# Reading a nanobody interface on a bacterial nucleotidyltransferase

The starting design is a nanobody that sits against a mostly helical surface of its target, a bacterial nucleotidyltransferase. All structures and binding outcomes here come from computation, not experiment.

Target: MQTGLKNKIINIFEFTNEVNFNSFSKNRILQFAVIKNFEIIGEAANFLTNEFKEKYDEVNWRDIIGFRHVLVHGYYQINNEIVWKTIESDLLPLKNKVLALISDFE

Starting nanobody: QVQLQESGGGLVQAGGSLRLSCAASGTSISNYPMGWYRQAPGKEREFVATIGLLGSTNYADSVKGRFTISRDNAKNTVYLQMNSLKPEDTAVYYCAVELGLDPDYNYWGQGTQVTVSS

The predicted pose of the binder on its target:
Amino acid sequence: MQTGLKNKIINIFEFTNEVNFNSFSKNRILQFAVIKNFEIIGEAANFLTNEFKEKYDEVNWRDIIGFRHVLVHGYYQINNEIVWKTIESDLLPLKNKVLALISDFE
Amino acid sequence: QVQLQESGGGLVQAGGSLRLSCAASGTSISNYPMGWYRQAPGKEREFVATIGLLGSTNYADSVKGRFTISRDNAKNTVYLQMNSLKPEDTAVYYCAVELGLDPDYNYWGQGTQVTVSS
């Protein structure tokens, strides 16, 4: 489960490599691919035990799980600016925490 | 209707600490990035801290290591813990709901005054 979480985070970075917001906002297929990976990340975090999440509480597990509910905000449209802000300012710190966590199991 | 109510400001001596609170109503803060900004007299409003939807935090260089943003989704409240305060931290502090990439479209609180004496 933790390795699946890592892989989906890496997918988002690979999909957005050398992409700027203008390109992202005009590419609906890319937007949906990113959104789907965020949904899978939240689902993977939801499958972790409470004991595991309490042990590694430097990761904001509740925020990660809840984020998938924010991605579609009541229209068929994705809030592209919020998704992009999350990639730029949230996702790299999350990746680093997950990588550190996984190294304890290998 | 969204309302943001800041509290916890006041007068404090340099080196001291304050904890600002921002209670939100009319929306859930778990749906948006939340931020703190400040405006000193005669200056533009400047970024202080933000907390993202995945829980990561970002800070202005001038406050890194001294300030901590956090939120409590159950209380619908955002906090700014300010330690090792300096006179240059004196400003009105605003809580913000971030609606996009452009701060001009943030939803802003009324602000709370923080004054740091030397």
């Amino acid at each position: 489960m933790q390795t699946g979480l890592k892989n989906k985070i890496i997918n988002i970075f690979e999909f957005t490599n050398e992409v700027n917001f203008n390109s992202f906002s005009k590419n609906r297929i890319l937007q949906f691919a990113v959104i789907k990976n965020f949904e899978i990340i939240g689902e993977a975090a939801n499958f972790l035990t409470n004991e595991f999440k309490e042990k590694y509480d430097e990761v904001n597990w509740r925020d990660i799980i809840g984020f998938r509910h924010v991605l579609v905000h009541g229209y068929y449209q994705i809030n592209n600016e919020i998704v992009w802000k999350t990639i730029e300012s949230d996702l790299l710190p999350l990746k680093n925490k997950v990588l550190a966590l996984i190294s304890d199991f290998e | 209707q969204v309302q943001l109510q800041e509290s916890g400001g006041g007068l404090v001596q340099a080196g001291g600490s304050l904890r600002l609170s921002c209670a939100a109503s009319g929306t859930s803060i778990s749906n948006y990035p939340m931020g703190w900004y400040r405006q000193a007299p005669g200056k533009e409003r400047e970024f202080v801290a933000t907390i993202g939807l995945l829980g990561s935090t970002n800070y202005a260089d001038s406050v890194k290591g001294r300030f901590t943003i956090s939120r409590d989704n159950a209380k619908n409240t955002v906090y700014l813990q300010m330690n090792s305060l300096k006179p240059e931290d004196t400003a009105v502090y605003y809580c913000a709901v971030e609606l996009g990439l452009d701060p001009d479209y943030n939803y802003w609180g009324q602000g709370t005054q923080v004054t740091v004496s030397s």

Numbering runs sequentially along each chain, not by an antibody scheme. The binder's CDR2 loop hydrogen-bonds to the target's Asp90 and lays leucines against its Phe67. CDR1 meets the target's Ile82 and Lys85, CDR3 reaches Phe21, Glu81 and Lys85, and the binder's framework Arg71 pairs with target Asp63.

Every change is to the binder and is judged against the baseline, the best design so far.

## Trial 1

Q: What does Ser30→Met + Gly52→Tyr + Leu54→Met do? On the target, Ser30 grazes Val70, Gly52 grazes Asp90, and Leu54 lies against Ile64, Phe67, Thr86 and Asp90.

A: It ranks higher and becomes the baseline. Met30 meets the target's Gly66, Tyr52 covers Ser89, and Met54 keeps leucine's contacts while reaching Phe38. Binder Gly100 also gains a backbone hydrogen bond to target Lys85. Fuller packing probably helps, though no single change can be credited.

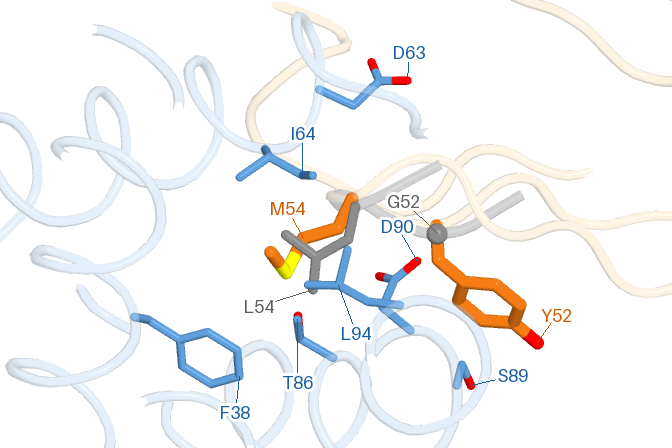
Leu54→Met and Gly52→Tyr near target Phe38, Ile64 and Ser89, with old side chains gray, new ones orange and target residues blue. In every panel, a dashed line is a polar contact in that particular model; a bond that most other predictions lack is treated as absent in the text.

## Trial 2

Q: Gly100 in CDR3 bonds through its backbone to target Lys85. How does Gly100→Glu fare?

A: It is predicted to be damaging. The new carboxylate sits near the target's Glu81, and binder Leu101 loses its backbone bond to that residue. Charge repulsion likely contributes.

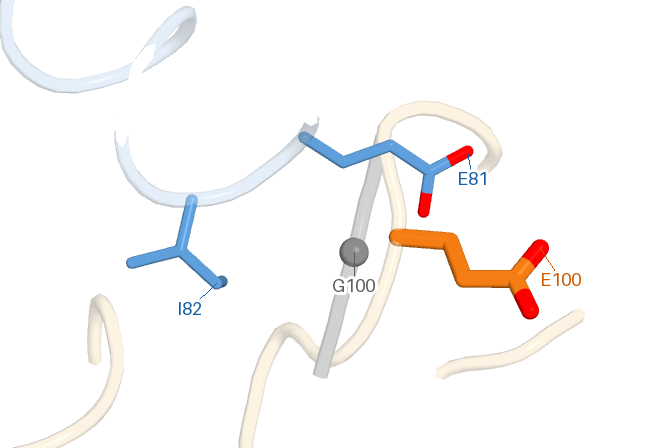
Gly100→Glu beside target Glu81 and Ile82.

## Trial 3

Q: What follows from Tyr52→Val + Ser56→Gly? Tyr52 rests on target Ser89, while Ser56 hydrogen-bonds to Ser89 and Asp90.

A: The variant ranks far lower, with no reliable placement on the target. Losing the ring's surface or the serine's hydroxyl could each loosen CDR2.

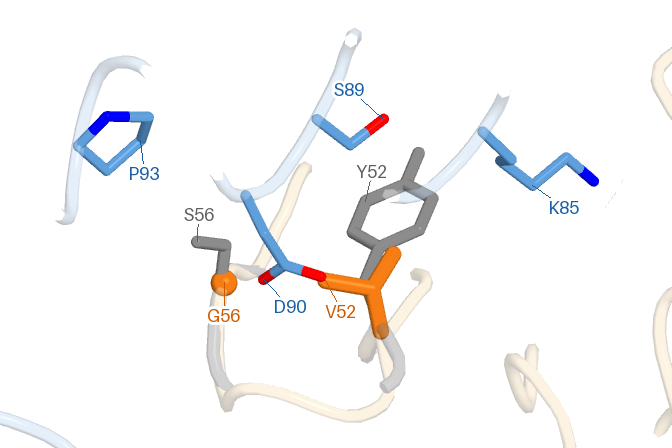
Tyr52→Val and Ser56→Gly, laid onto the earlier pose near target Ser89 and Asp90.

## Trial 4

Q: Gly55 makes a backbone hydrogen bond to target Asp90. What about Gly55→Arg?

A: This is predicted to be severely damaging, and the pose becomes uncertain. Despite the acidic target residues nearby, the loop may need glycine's small size or backbone freedom.

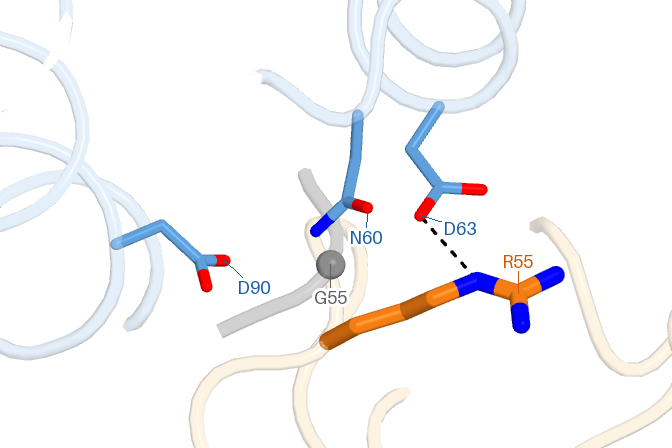
Gly55→Arg with target Asn60, Asp63 and Asp90.

## Trial 5

Q: How does Asn31→Phe + Glu98→Gln compare? Asn31 brushes the target's Val70 and Ile82, and Glu98 forms a salt bridge with its Lys85.

A: The pair is predicted to be tolerated, ranking about level, and the baseline stays. Phe31 spreads over the target's Val70, Gly74, Gln77 and Ile78, but the salt bridge and Gly100's bond to Lys85 disappear. Gain and loss may cancel.

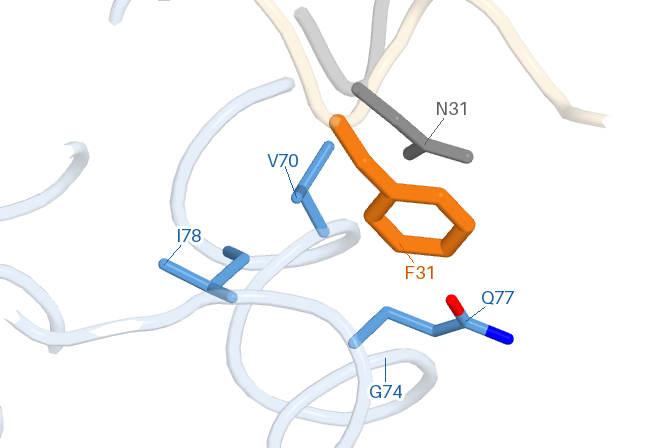
Asn31→Phe beside target Val70, Gly74, Gln77 and Ile78.

## Trial 6

Q: Leu53 nestles against target Phe67 and Ile82, its backbone bonded to Asp90. What does Leu53→Thr do?

A: It ranks far lower and yields no trustworthy pose. Shorter and more polar, threonine probably cannot fill this hydrophobic spot.

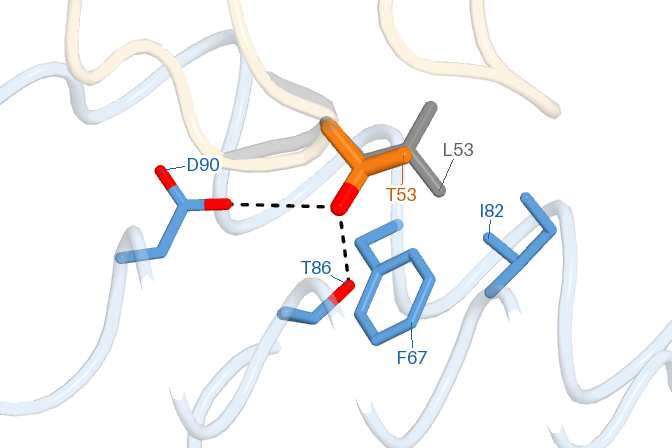
Leu53→Thr among target Phe67, Ile82, Thr86 and Asp90.

## Trial 7

Q: What comes of Met30→Arg + Tyr52→Gly + Leu101→Thr? On the target, Met30 touches Gly66, Tyr52 touches Ser89, and Leu101 lies along Phe21, Glu81, Trp84 and Lys85.

A: Heavy damage is predicted, and the complex cannot be modelled with confidence. Nonpolar contact is probably lost in all three loops. The starting design docks with Gly52, so that reversion seems an incomplete explanation.

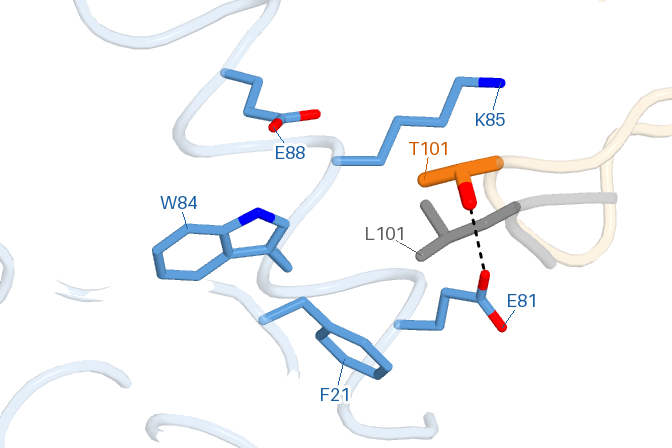
Leu101→Thr near target Phe21, Glu81, Trp84 and Lys85.

## Trial 8

Q: And Tyr52→Asn + Leu53→Gln + Leu101→Thr? These residues cover the target's Ser89, its Phe67 and Ile82, and its patch around Phe21, respectively.

A: The design ranks much lower, without a dependable pose. Polar groups likely suit these packing sites poorly, though their separate effects are unknown.

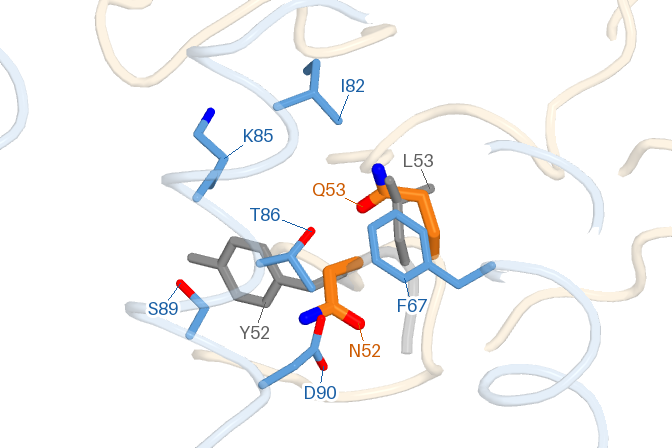
Leu53→Gln and Tyr52→Asn, laid onto the earlier pose near target Phe67, Ile82 and Ser89.

## Trial 9

Q: What happens with Gly100→Leu, at the backbone contact with target Lys85?

A: It ranks far lower, and its placement is unresolved. Since both glutamate and uncharged leucine fare worse than glycine, crowding or backbone strain may matter beyond charge.

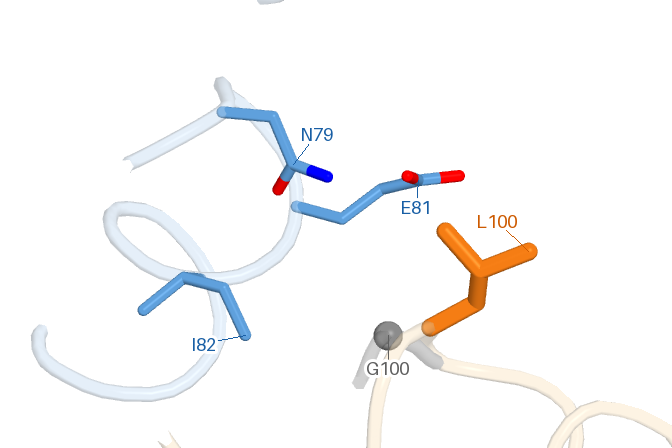
Gly100→Leu beside target Asn79, Glu81 and Ile82.

## Trial 10

Q: How does Asn31→Phe + Ser56→Lys + Gly100→Phe perform? On the target, Asn31 skims Val70 and Ile82, Ser56 bonds to Ser89 and Asp90, and Gly100 bonds to Lys85.

A: The set is predicted to be strongly damaging, with no settled pose. Phe31 is accommodated in trial 5, so suspicion falls on bulk at 100 or positive charge at 56.

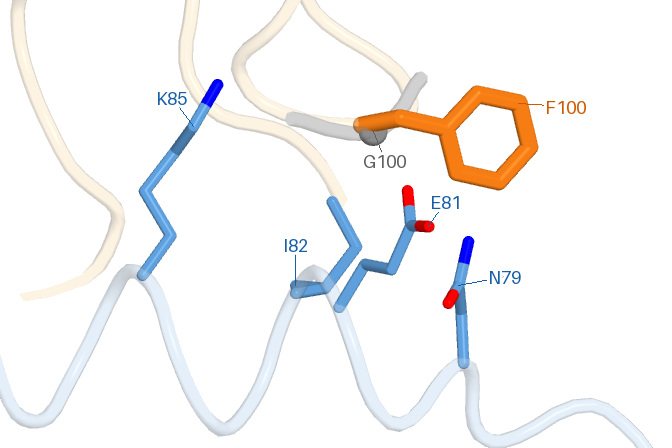
Gly100→Phe, laid onto the earlier pose near target Glu81, Ile82 and Lys85.

## Trial 11

Q: Met54 sits among the target's Phe38, Ile64, Phe67, Thr86 and Asp90. What does Met54→Gln bring?

A: It ranks far lower, and no credible pose emerges. Glutamine is similar in length, so the likely problem is burying a polar amide in a pocket that accepts leucine and methionine.

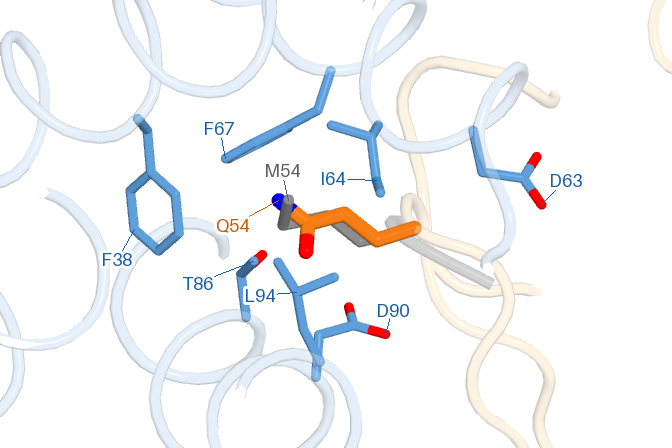
Met54→Gln, laid onto the earlier pose among target Phe38, Ile64 and Phe67.

## Trial 12

Q: Ser56 hydrogen-bonds to the target's Asp90 and the backbone of its Ser89. What does Ser56→Glu do?

A: It is predicted to be advantageous and becomes the baseline. Glu56 gives up serine's side-chain bonds but keeps the backbone bond to Asp90. It also hydrogen-bonds to the target's Asn60, lies against Pro93 and forms a salt bridge with Lys97. Reaching these more distant partners probably explains the gain.

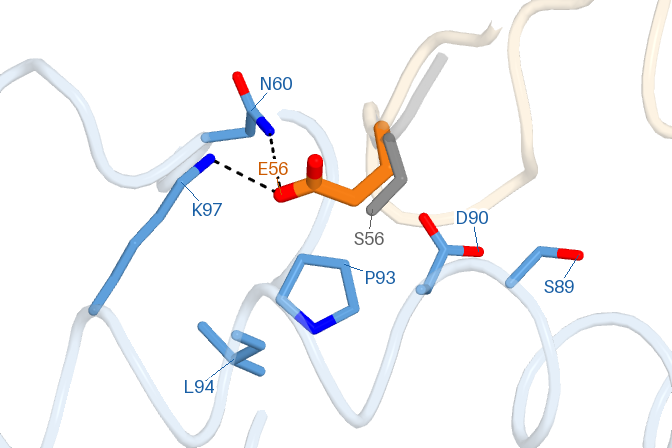
Ser56→Glu with target Asn60, Asp90, Pro93 and Lys97.

## Trial 13

Q: What about Asn31→Gln + Leu99→Met? Both positions make only glancing contact, Asn31 with target Val70 and Ile82, and Leu99 with Asn79, Glu81 and Ile82.

A: The pair ranks higher and is carried forward as the baseline. Both new residues remain peripheral, while binder Leu101 loses its backbone bond to target Glu81 and its contact with Trp84 and Lys85. The contacts do not explain this improvement.

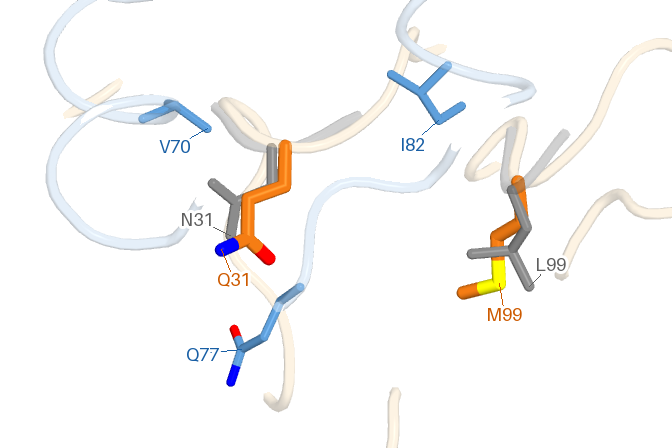
Asn31→Gln and Leu99→Met near target Val70, Gln77 and Ile82.

## Trial 14

Q: How does Gln31→Met + Pro33→Glu + Leu53→Thr fare? On the target, Gln31 brushes Val70, Gln77 and Ile82, Pro33 rests against Ile82 and Lys85, and Leu53 meets Phe67 and Ile82.

A: It ranks far lower, with the pose in doubt. Leu53→Thr alone does this in trial 6, so little can be learned about the other changes.

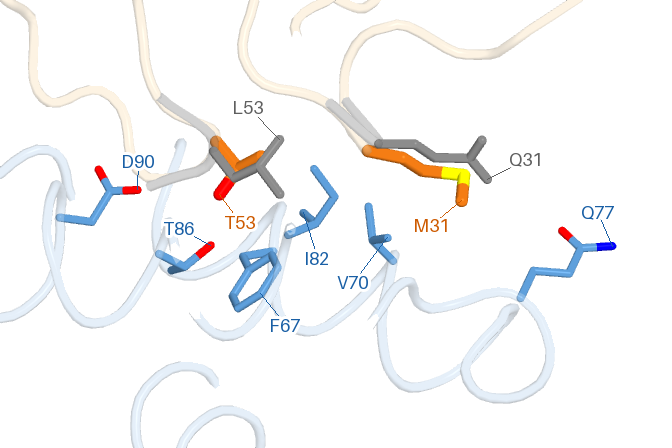
Leu53→Thr and Gln31→Met, laid onto the earlier pose near target Phe67, Val70 and Ile82.

## Trial 15

Q: Gly55's backbone now bonds to both Asn60 and Asp90 of the target. What follows from Gly55→Asn?

A: Severe damage is predicted, with no reliable docking. Modest, neutral asparagine fares as badly as arginine, suggesting that this turn depends on glycine itself.

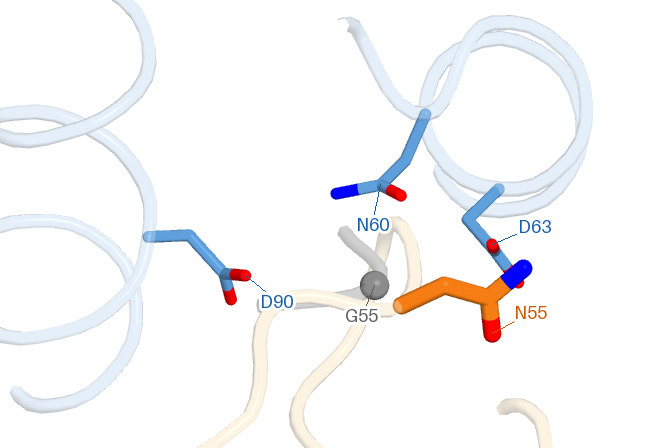
Gly55→Asn, laid onto the earlier pose near target Asn60, Asp63 and Asp90.

## Trial 16

Q: What does Leu53→Asp + Glu56→Arg do? Leu53 contacts target Phe67 and Ile82, while Glu56 engages Asn60, Asp90, Pro93 and Lys97.

A: The variant ranks far lower and has no convincing pose. Aspartate would bring charge into a hydrophobic site near the target's Asp90, and arginine would face its Lys97. Either could be responsible.

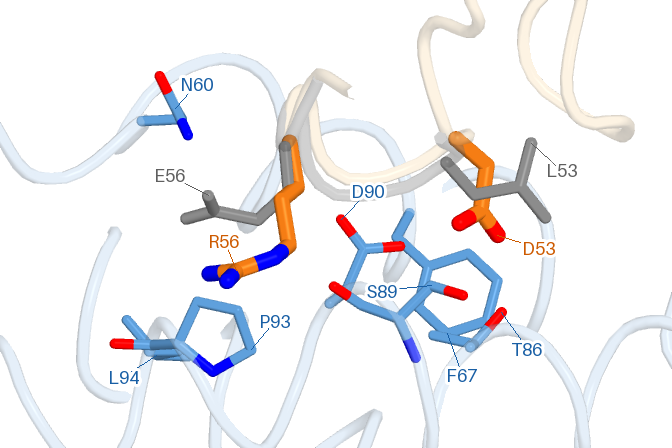
Glu56→Arg and Leu53→Asp, laid onto the earlier pose near target Asn60, Phe67 and Asp90.

## The final design

The best design comes from trial 13 and carries Ser30→Met + Asn31→Gln + Gly52→Tyr + Leu54→Met + Ser56→Glu + Leu99→Met. It ranks far higher than the start, and its interface is predicted with confidence.

Final nanobody: QVQLQESGGGLVQAGGSLRLSCAASGTSIMQYPMGWYRQAPGKEREFVATIYLMGETNYADSVKGRFTISRDNAKNTVYLQMNSLKPEDTAVYYCAVEMGLDPDYNYWGQGTQVTVSS

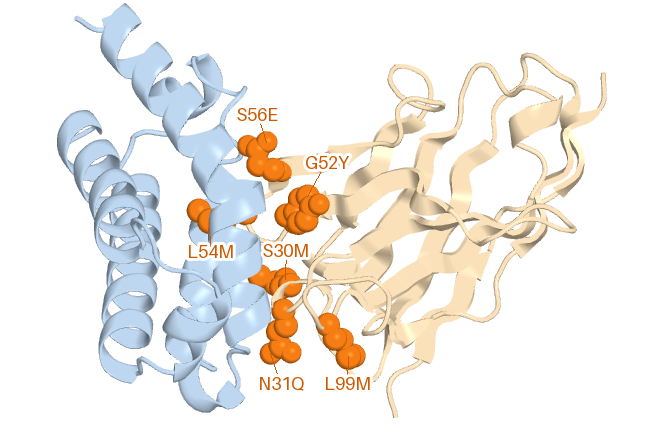
The whole final complex, with the target pale blue, the binder pale orange and side chains that differ from the start as orange spheres.

## What this target wants

The predictions favor an interface carried by CDR2, whose backbone at positions 53 to 56 bonds to the target's Asp90. They favor leucine at 53 against target Phe67 and Ile82, and a nonpolar residue such as methionine at 54, reaching Phe38 and Ile64. Glycine suits 55, and glutamate at 56 links to the target's Asn60 and Lys97. CDR3 is predicted to do best with glycine at 100.

The favored design also has Met30, Pro33, Tyr52 and Leu101 for packing, and Arg71 and Glu98 for salt bridges, though none is tested alone. Binder position 31 appears more permissive.

The predictions argue against polar side chains at 53 or 54, against replacing Gly55 or Gly100, and against negative charge beside the target's Glu81. Positive charge at 56 also looks unfavorable, although that evidence comes only from combined changes.